How do you get a nanobody to hold on to a surface crowded with carboxylates? This site, on a cupin domain protein from Oceanospirillales, combines an exposed strand, an acidic loop and a few aromatic and aliphatic side chains. A binder has to make up for the water it displaces from the polar groups while finding something to pack against. The structures here are computed, and every effect on binding is a model's estimate, not a measurement.

Target sequence: MSAEQANLFHEAPINPDREFQEKLIGNSGFTLERIVSHGHRTPDGEWYTSDDEEWVTVLAGSATLQLENRKEPYELKAGDYLTIPANTRHRVEWTDETCDTVWLALHVRGQS

Starting nanobody: QVQLVESGGGLVQTGGSLRLSCAASGRTSSINAMGWFRQAPGKEREFVSSIRGDISTKFYANSVKGRFTISRDNAKNTVYLQMNSLKAEDTAVYYCAAFTEYYVVYSSPSDVDYWGQGTQVTVSS

Co-folded model of the target and the binder:
Amino acid sequence: MSAEQANLFHEAPINPDREFQEKLIGNSGFTLERIVSHGHRTPDGEWYTSDDEEWVTVLAGSATLQLENRKEPYELKAGDYLTIPANTRHRVEWTDETCDTVWLALHVRGQS
Amino acid sequence: QVQLVESGGGLVQTGGSLRLSCAASGRTSSINAMGWFRQAPGKEREFVSSIRGDISTKFYANSVKGRFTISRDNAKNTVYLQMNSLKAEDTAVYYCAAFTEYYVVYSSPSDVDYWGQGTQVTVSS
Repeated sequence: MSAEQANLFHEAPINPDREFQEKLIGNSGFTLERIVSHGHRTPDGEWYTSDDEEWVTVLAGSATLQLENRKEPYELKAGDYLTIPANTRHRVEWTDETCDTVWLALHVRGQS
Repeated sequence: QVQLVESGGGLVQTGGSLRLSCAASGRTSSINAMGWFRQAPGKEREFVSSIRGDISTKFYANSVKGRFTISRDNAKNTVYLQMNSLKAEDTAVYYCAAFTEYYVVYSSPSDVDYWGQGTQVTVSS
């Protein structure tokens, strides 16, 4: 096994139809993903949920994230983070259309 | 090649429940997510629900949230759709779908690599 150097701001392929996603590291207890958005949002009429807790942060750019159980969306800019409890329906309402929004998402297995 | 076989469709009264199953066989290690789409007569095939294979993230169309639950049995390479509180508008052919690429969102029919043959669900009053 060898150490590998990488940069969280490395370029992502441009795709107007879908966000770029890559798994950085994980095991049976957690998964850490890097996501790059550019104007992407959760498709109309759809919601995400998970049995895992999700800690998500914005490293660059900006986005709006809506939880079903909250009236106001969260507005996230570089340095902001949010912990989404397990089994909480949520969606991304908007991501910046003028620059890349770089996210880290940490999924933590709950009671296990 | 991946083969998907659906079962569990049928006729049910409004308010009733059905449980659909989809068993995957063949090169199942290539599957990153599985899910369900449906098509009513005269309408386009629409997303219902999906589940990632690597983590427990599940996706639902708004029209079925709170009523349908997707789950997975990794040992059997099978996904299930528990459909409760069924309504007439749920009447459709339900198709199992498998995605072999890694995506952030698993809800587009254009991203599906393998489809099942479909199973009819009919909800009567």

Numbering is sequential along each chain, with no antibody scheme applied. In the starting model, binder K58, Y60 and N62 form backbone hydrogen bonds with target T49, W47 and G45, respectively. CDR2 also meets the target's S50, D51 and D52 loop, while CDR3 reaches target residues including R18, Q21, I35 and Y48. Each variant is built on the best design so far and compared with it.

The I55T/Y102E variant is predicted to bind the target worse than the starting design. Originally, I55 in CDR2 rests against target H107, and Y102 in CDR3 both packs and hydrogen bonds with target Q21. The variant has no reliable modelled placement, so its contacts are unknown. Losing hydrophobic surface or adding a carboxylate near an acidic target could each hurt, and the two mutations can't be separated.

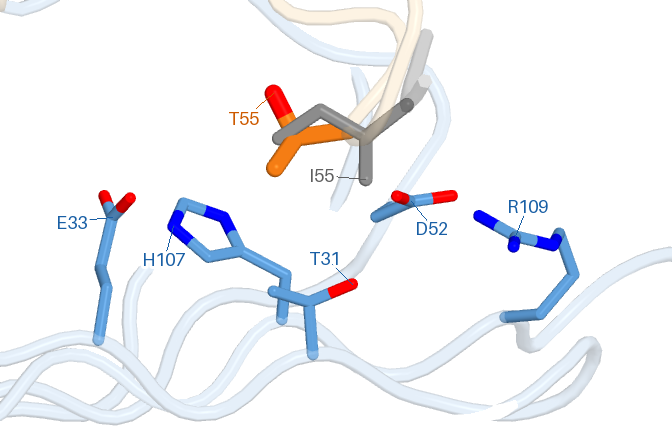
Binder mutation I55T near target T31, E33 and H107, with the old side chain in gray, the new one in orange and target residues in blue. Here and below, any dashes link polar atoms that lie close in one sampled model; a bond that most other predictions lack is treated as absent in the text.

As for S56P, the model expects looser binding. S56 in CDR2 hydrogen bonds to target S50 and D52 and to the backbone of D51 and D52. Proline has neither a hydroxyl nor a backbone NH to donate, and it restricts the loop's shape. Either could be the trouble, though the model gives no dependable arrangement to inspect.

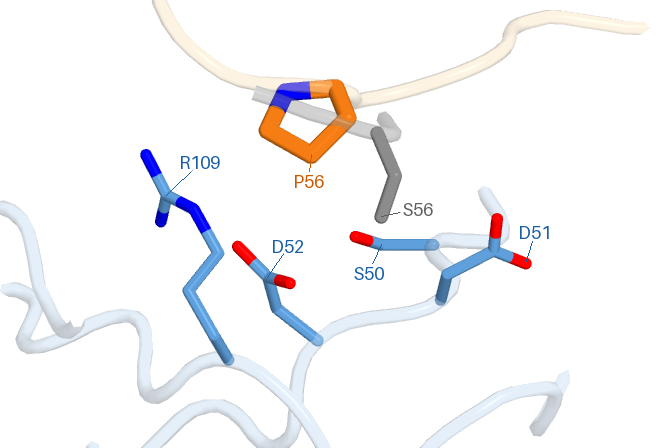
Binder mutation S56P beside target S50, D51 and D52.

The complex with the T57R/V105I variant is computed to be about as tight as with the starting design. Binder T57 only grazes the target, whereas R57 forms a salt bridge with target E54. In CDR3, I105 covers target P43 and Y48 just as valine does. Meanwhile, binder S56 exchanges several hydrogen bonds for ones made through its own backbone. That rearrangement, or the cost of desolvating the charges, may offset the new bridge. Neither mutation is kept.

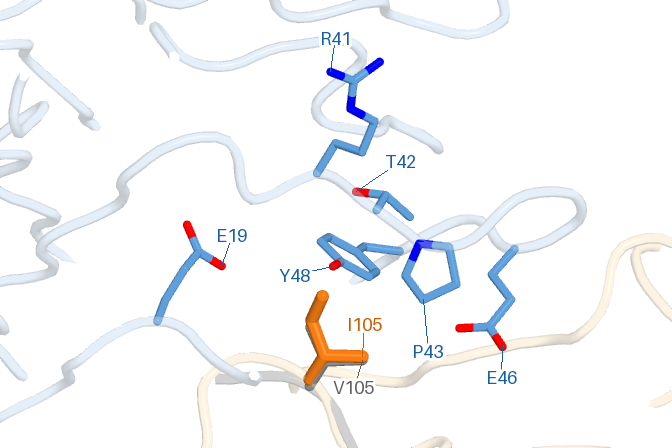
Binder mutation V105I with target P43, E46 and Y48.

The V104R variant binds worse, according to the prediction. V104 in CDR3 nestles among target E19, Q21 and I35. An arginine near a glutamate can look attractive, but this spot probably suits a compact nonpolar group better than a long charged one. The modelled complex is too uncertain to show where the arginine goes.

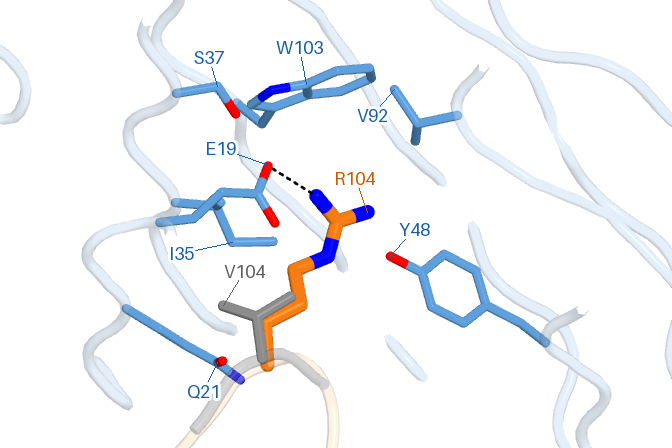
Binder mutation V104R among target E19, Q21, I35 and Y48.

With V104L/S107Y, the expected result is a looser hold on the target. Leucine changes the shape that binder V104 presents to target I35 and its neighbours, and tyrosine replaces the small CDR3 serine that hydrogen bonds to target E46. Both add bulk, so crowding is plausible, but there is no trustworthy pose and no way to blame one alone.

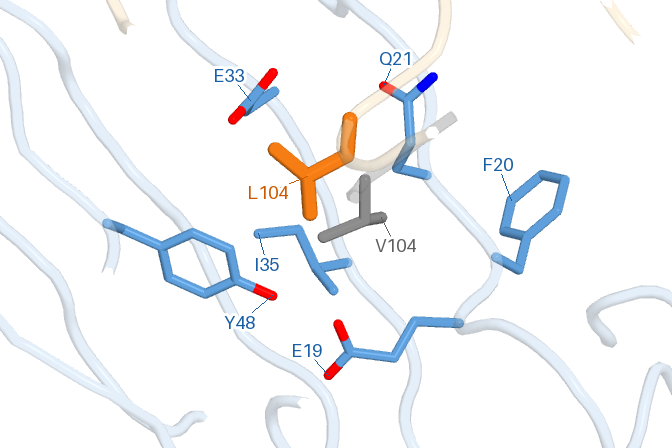
Binder mutation V104L with target E19, Q21 and I35.

The S56D complex is predicted to be less tight than the starting one. The binder loses the hydroxyl that engages the target's S50 to D52 loop and places a negative charge beside two aspartates. Repulsion is the natural inference, although the new contacts can't be established.

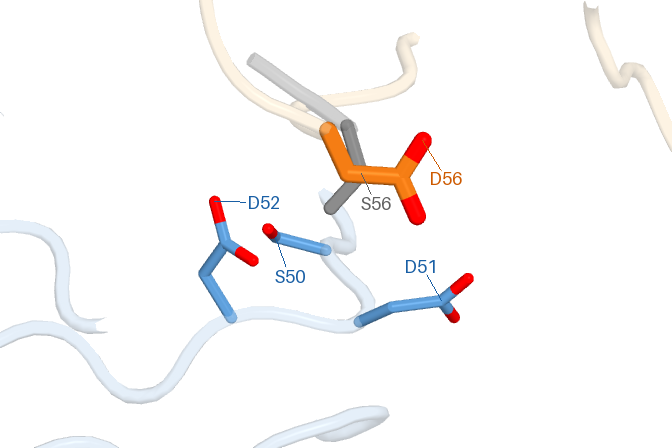
Binder mutation S56D next to target S50, D51 and D52.

The S56G/Y103H variant is modelled as a worse binder. Glycine removes the side chain that bonds to the target's acidic loop, while histidine shrinks the CDR3 ring lying against target R18. The model doesn't settle on a binding geometry, and either loss could contribute.

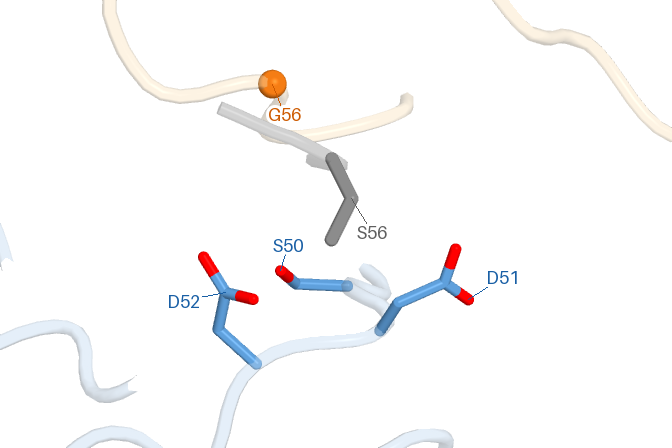
Binder mutation S56G at the target loop of S50, D51 and D52.

For S56N, the prediction is looser binding. Asparagine can donate and accept hydrogen bonds, but its amide is larger and reaches farther than the serine hydroxyl. With no credible pose to check, my inference is that the target's S50 to D52 loop needs a particular size and geometry as well as polarity.

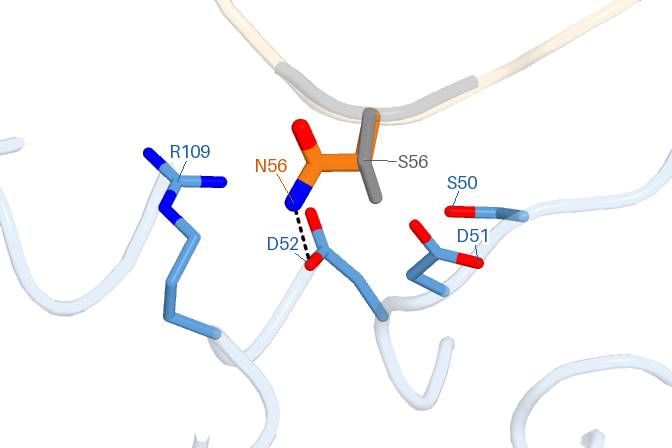
Binder mutation S56N with target S50, D51, D52 and R109.

The target and the K58N/S107R variant are computed to associate less tightly than the starting pair. K58 in CDR2 lies along target T49 and forms a salt bridge with D51, and binder S107 hydrogen bonds to target E46. Asparagine gives up both charge and aliphatic length, while arginine needs far more room than serine. The variant can't be placed with confidence, so the cause stays open.

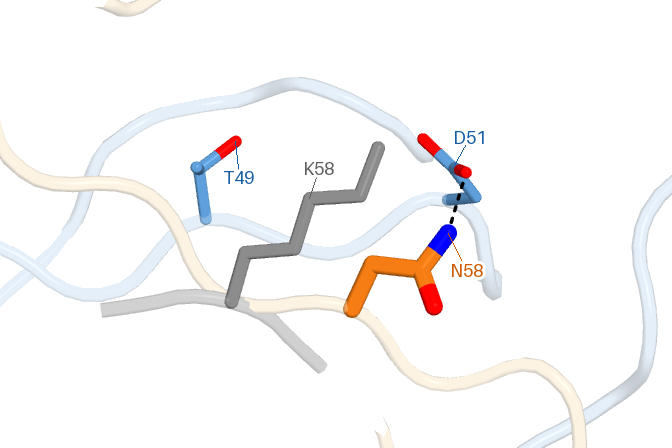
Binder mutation K58N beside target T49 and D51.

The F59T variant is predicted to bind the target better, and it becomes the best design so far. F59 in CDR2 contacts target Y48, whereas T59 contacts both E46 and Y48. Elsewhere, binder K65 picks up packing against target W47, and binder V105 loses its contact with Y48. Threonine is β-branched and favors extended backbones, so it may suit this stretch, which pairs with the target strand.

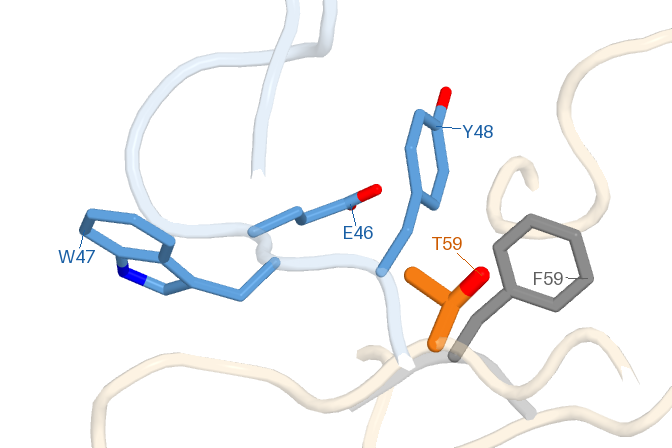
Binder mutation F59T against target E46, W47 and Y48.

Adding T57F gives much tighter predicted binding, and it is carried forward with F59T. Where the threonine only brushes target T49, S50 and H107, the phenylalanine packs against target Y48. Binder S56 also gains hydrogen bonds to target D51, and binder N62 gains packing on target W47, though binder V105 loses target P43. The likely explanation is that the ring fills underused space beside the tyrosine and helps seat the neighbouring CDR2 residues.

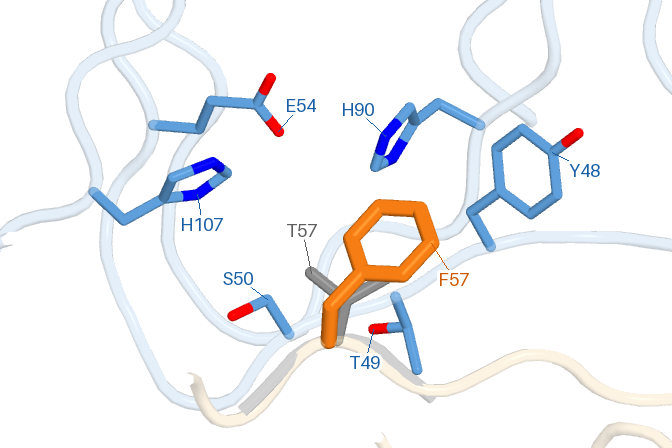
Binder mutation T57F with target Y48, T49, S50 and H107.

The V105E complex is modelled to be about as tight as that of the best design so far, and the mutation is not kept. In this background, both valine and glutamate at binder position 105 touch target Y48, but the glutamate also brings its charge close to target E46. Perhaps its methylenes preserve the packing while water screens the carboxylate.

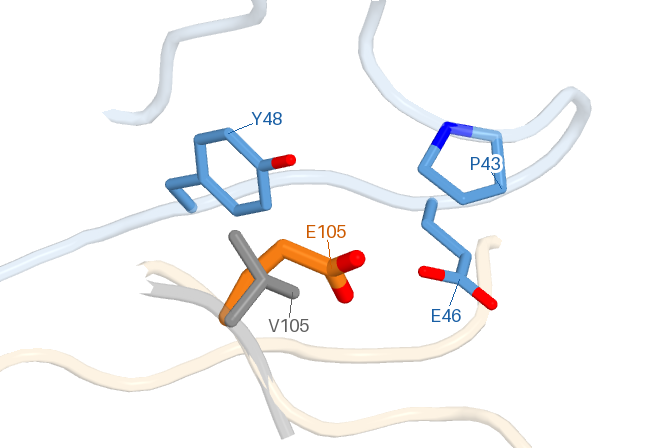
Binder mutation V105E near target P43, E46 and Y48.

The S56K variant is expected to bind far worse. In the best design so far, S56 hydrogen bonds with target S50 and D51 and sits snugly against D51. Lysine makes only glancing contact with target T49, S50 and D51, and no salt bridge appears. Complementary charge seems to be little use when the side chain is too long to keep the close hydrogen bonds.

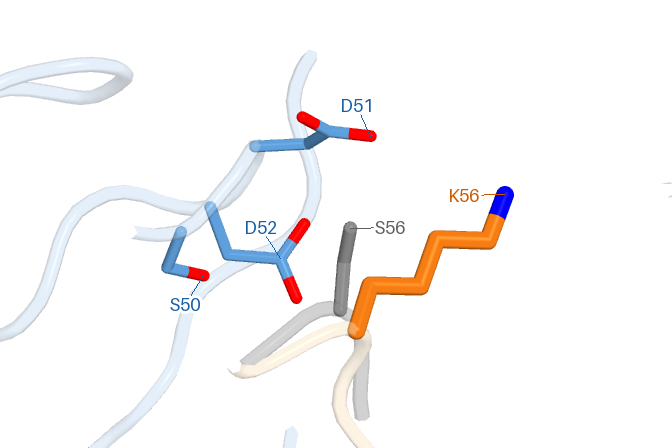
Binder mutation S56K beside target S50, D51 and D52.

As for F57L, the computed binding is looser. Leucine only skims target Y48, which the phenylalanine packs against. Binder S56 also rearranges, giving up hydrogen bonds to target D51 and gaining one to D52. Hydrophobicity alone appears insufficient at position 57, where the reach and flat face of a ring probably matter.

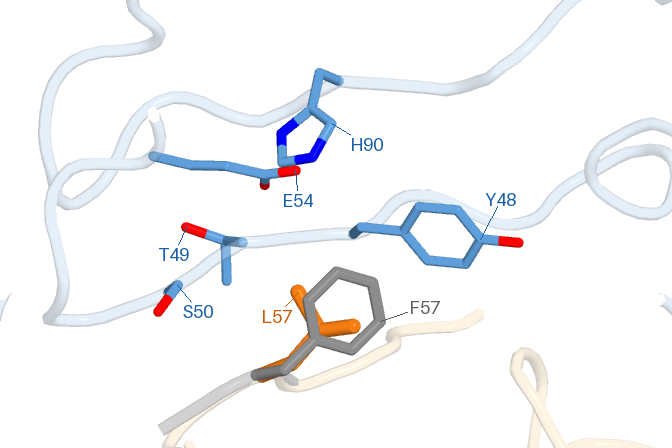
Binder mutation F57L with target Y48, T49 and S50.

The complex with the K58M/Y102P variant is predicted to be tighter than with the best design so far, so both mutations are kept. M58 retains the backbone hydrogen bond and packing with target T49 and adds packing on S50. The salt bridge to target D51 goes, as does a backbone-to-backbone bond between binder S56 and D51. At binder position 102, tyrosine by now hardly reaches target Q21, and the same is true of proline. Methionine may cover the strand at a lower desolvation cost, or proline may stiffen CDR3, but neither can be credited separately.

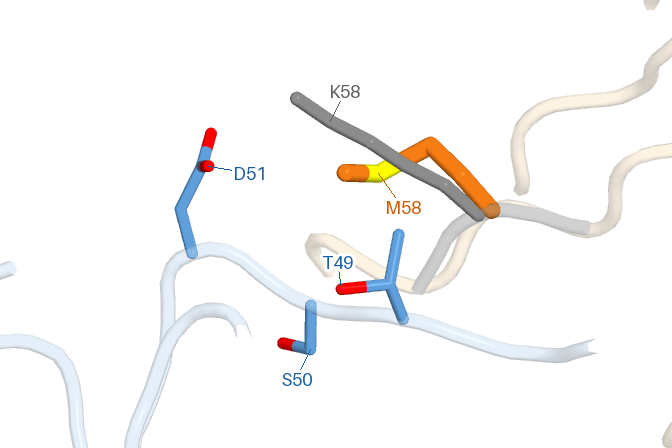
Binder mutation K58M along target T49, S50 and D51.

The V104Q variant binds the target worse in the model. Glutamine keeps the valine's contacts with target E19 and I35 but loses Q21. Together with the arginine and leucine variants (the latter carrying a second mutation), this suggests that the spot prefers a short, branched, nonpolar side chain.

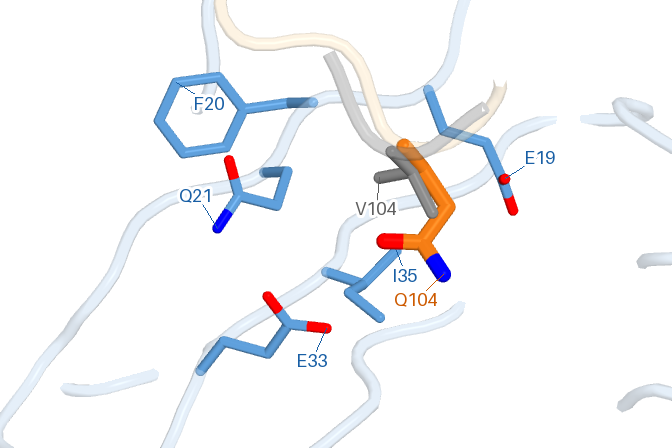
Binder mutation V104Q among target E19, Q21 and I35.

With F57Q, predicted binding is far looser. Glutamine still packs against target Y48, but binder S56 loses hydrogen bonds to target D51. New contacts appear elsewhere, including a salt bridge from binder D54 to target K23 and a backbone hydrogen bond from binder P102 to target Q21. The contacts alone don't explain so large a drop. Presumably a polar amide is a poor substitute for the ring's broad nonpolar face.

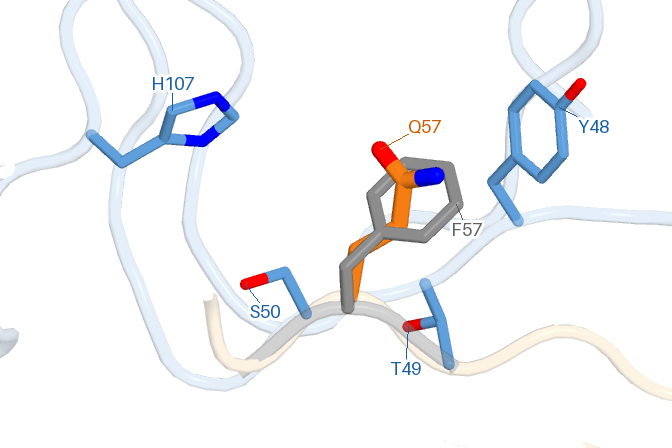
Binder mutation F57Q near target Y48, T49, S50 and H107.

The S56G/Y103S complex is computed to be less tight than that of the best design so far. G56 bonds to target S50 and D51 through its backbone, but lacks the serine's side-chain hydrogen bond and packing with D51. Binder S103 still touches target R18, with less surface to offer than tyrosine. The missing hydroxyl at 56 fits the other results there, though Y103S may share the cost.

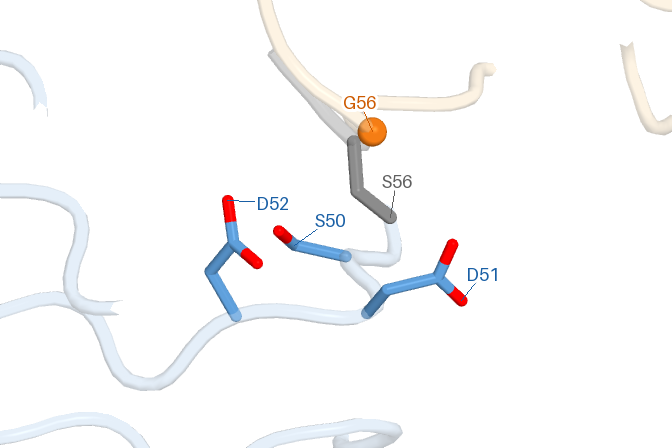
Binder mutation S56G with target S50, D51 and D52.

The best design overall is T57F/K58M/F59T/Y102P. It is predicted to bind far better than the start, and its interface is modelled with confidence.

Final sequence: QVQLVESGGGLVQTGGSLRLSCAASGRTSSINAMGWFRQAPGKEREFVSSIRGDISFMTYANSVKGRFTISRDNAKNTVYLQMNSLKAEDTAVYYCAAFTEPYVVYSSPSDVDYWGQGTQVTVSS

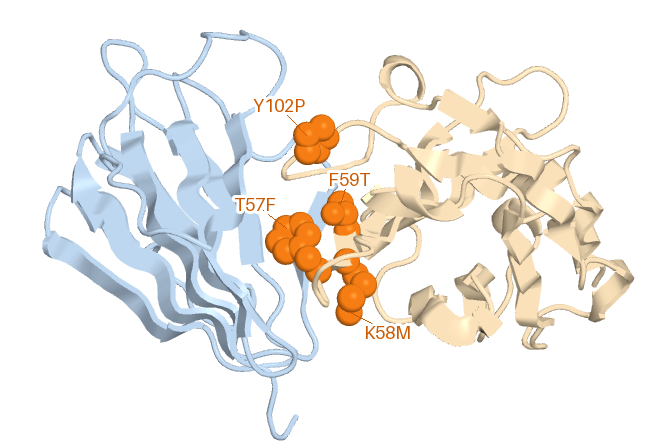
The whole final complex, with the target in pale blue, the binder in pale orange and the side chains that differ from the start as orange spheres.

For this target, the predictions favor a binder that pairs its backbone with the target's G45 to T49 stretch through positions 58, 60 and 62, then packs closely around target Y48. An aromatic ring at binder position 57 gives the clearest gain, and threonine at 59 also helps. Methionine at 58 and proline at 102 are supported only as a pair. The binder does best with serine at 56, offering a small hydroxyl to the acidic loop, and a compact valine at 104 against target E19, Q21 and I35. Binder position 105 looks more tolerant. Salt bridges from binder R52, K65 and D111 to target E33, E68 and R18 appear in both the starting and final models, though no variant tests them.

The predictions argue against enlarging or removing the binder's side chain at 56, lengthening it at 104, or trading the ring at 57 for an aliphatic or polar group. Bulky replacements for binder S107 also look doubtful, though they appear only in double mutants. Adding positive charge simply because the target is acidic finds no support either, since no variant that introduces lysine or arginine improves predicted binding.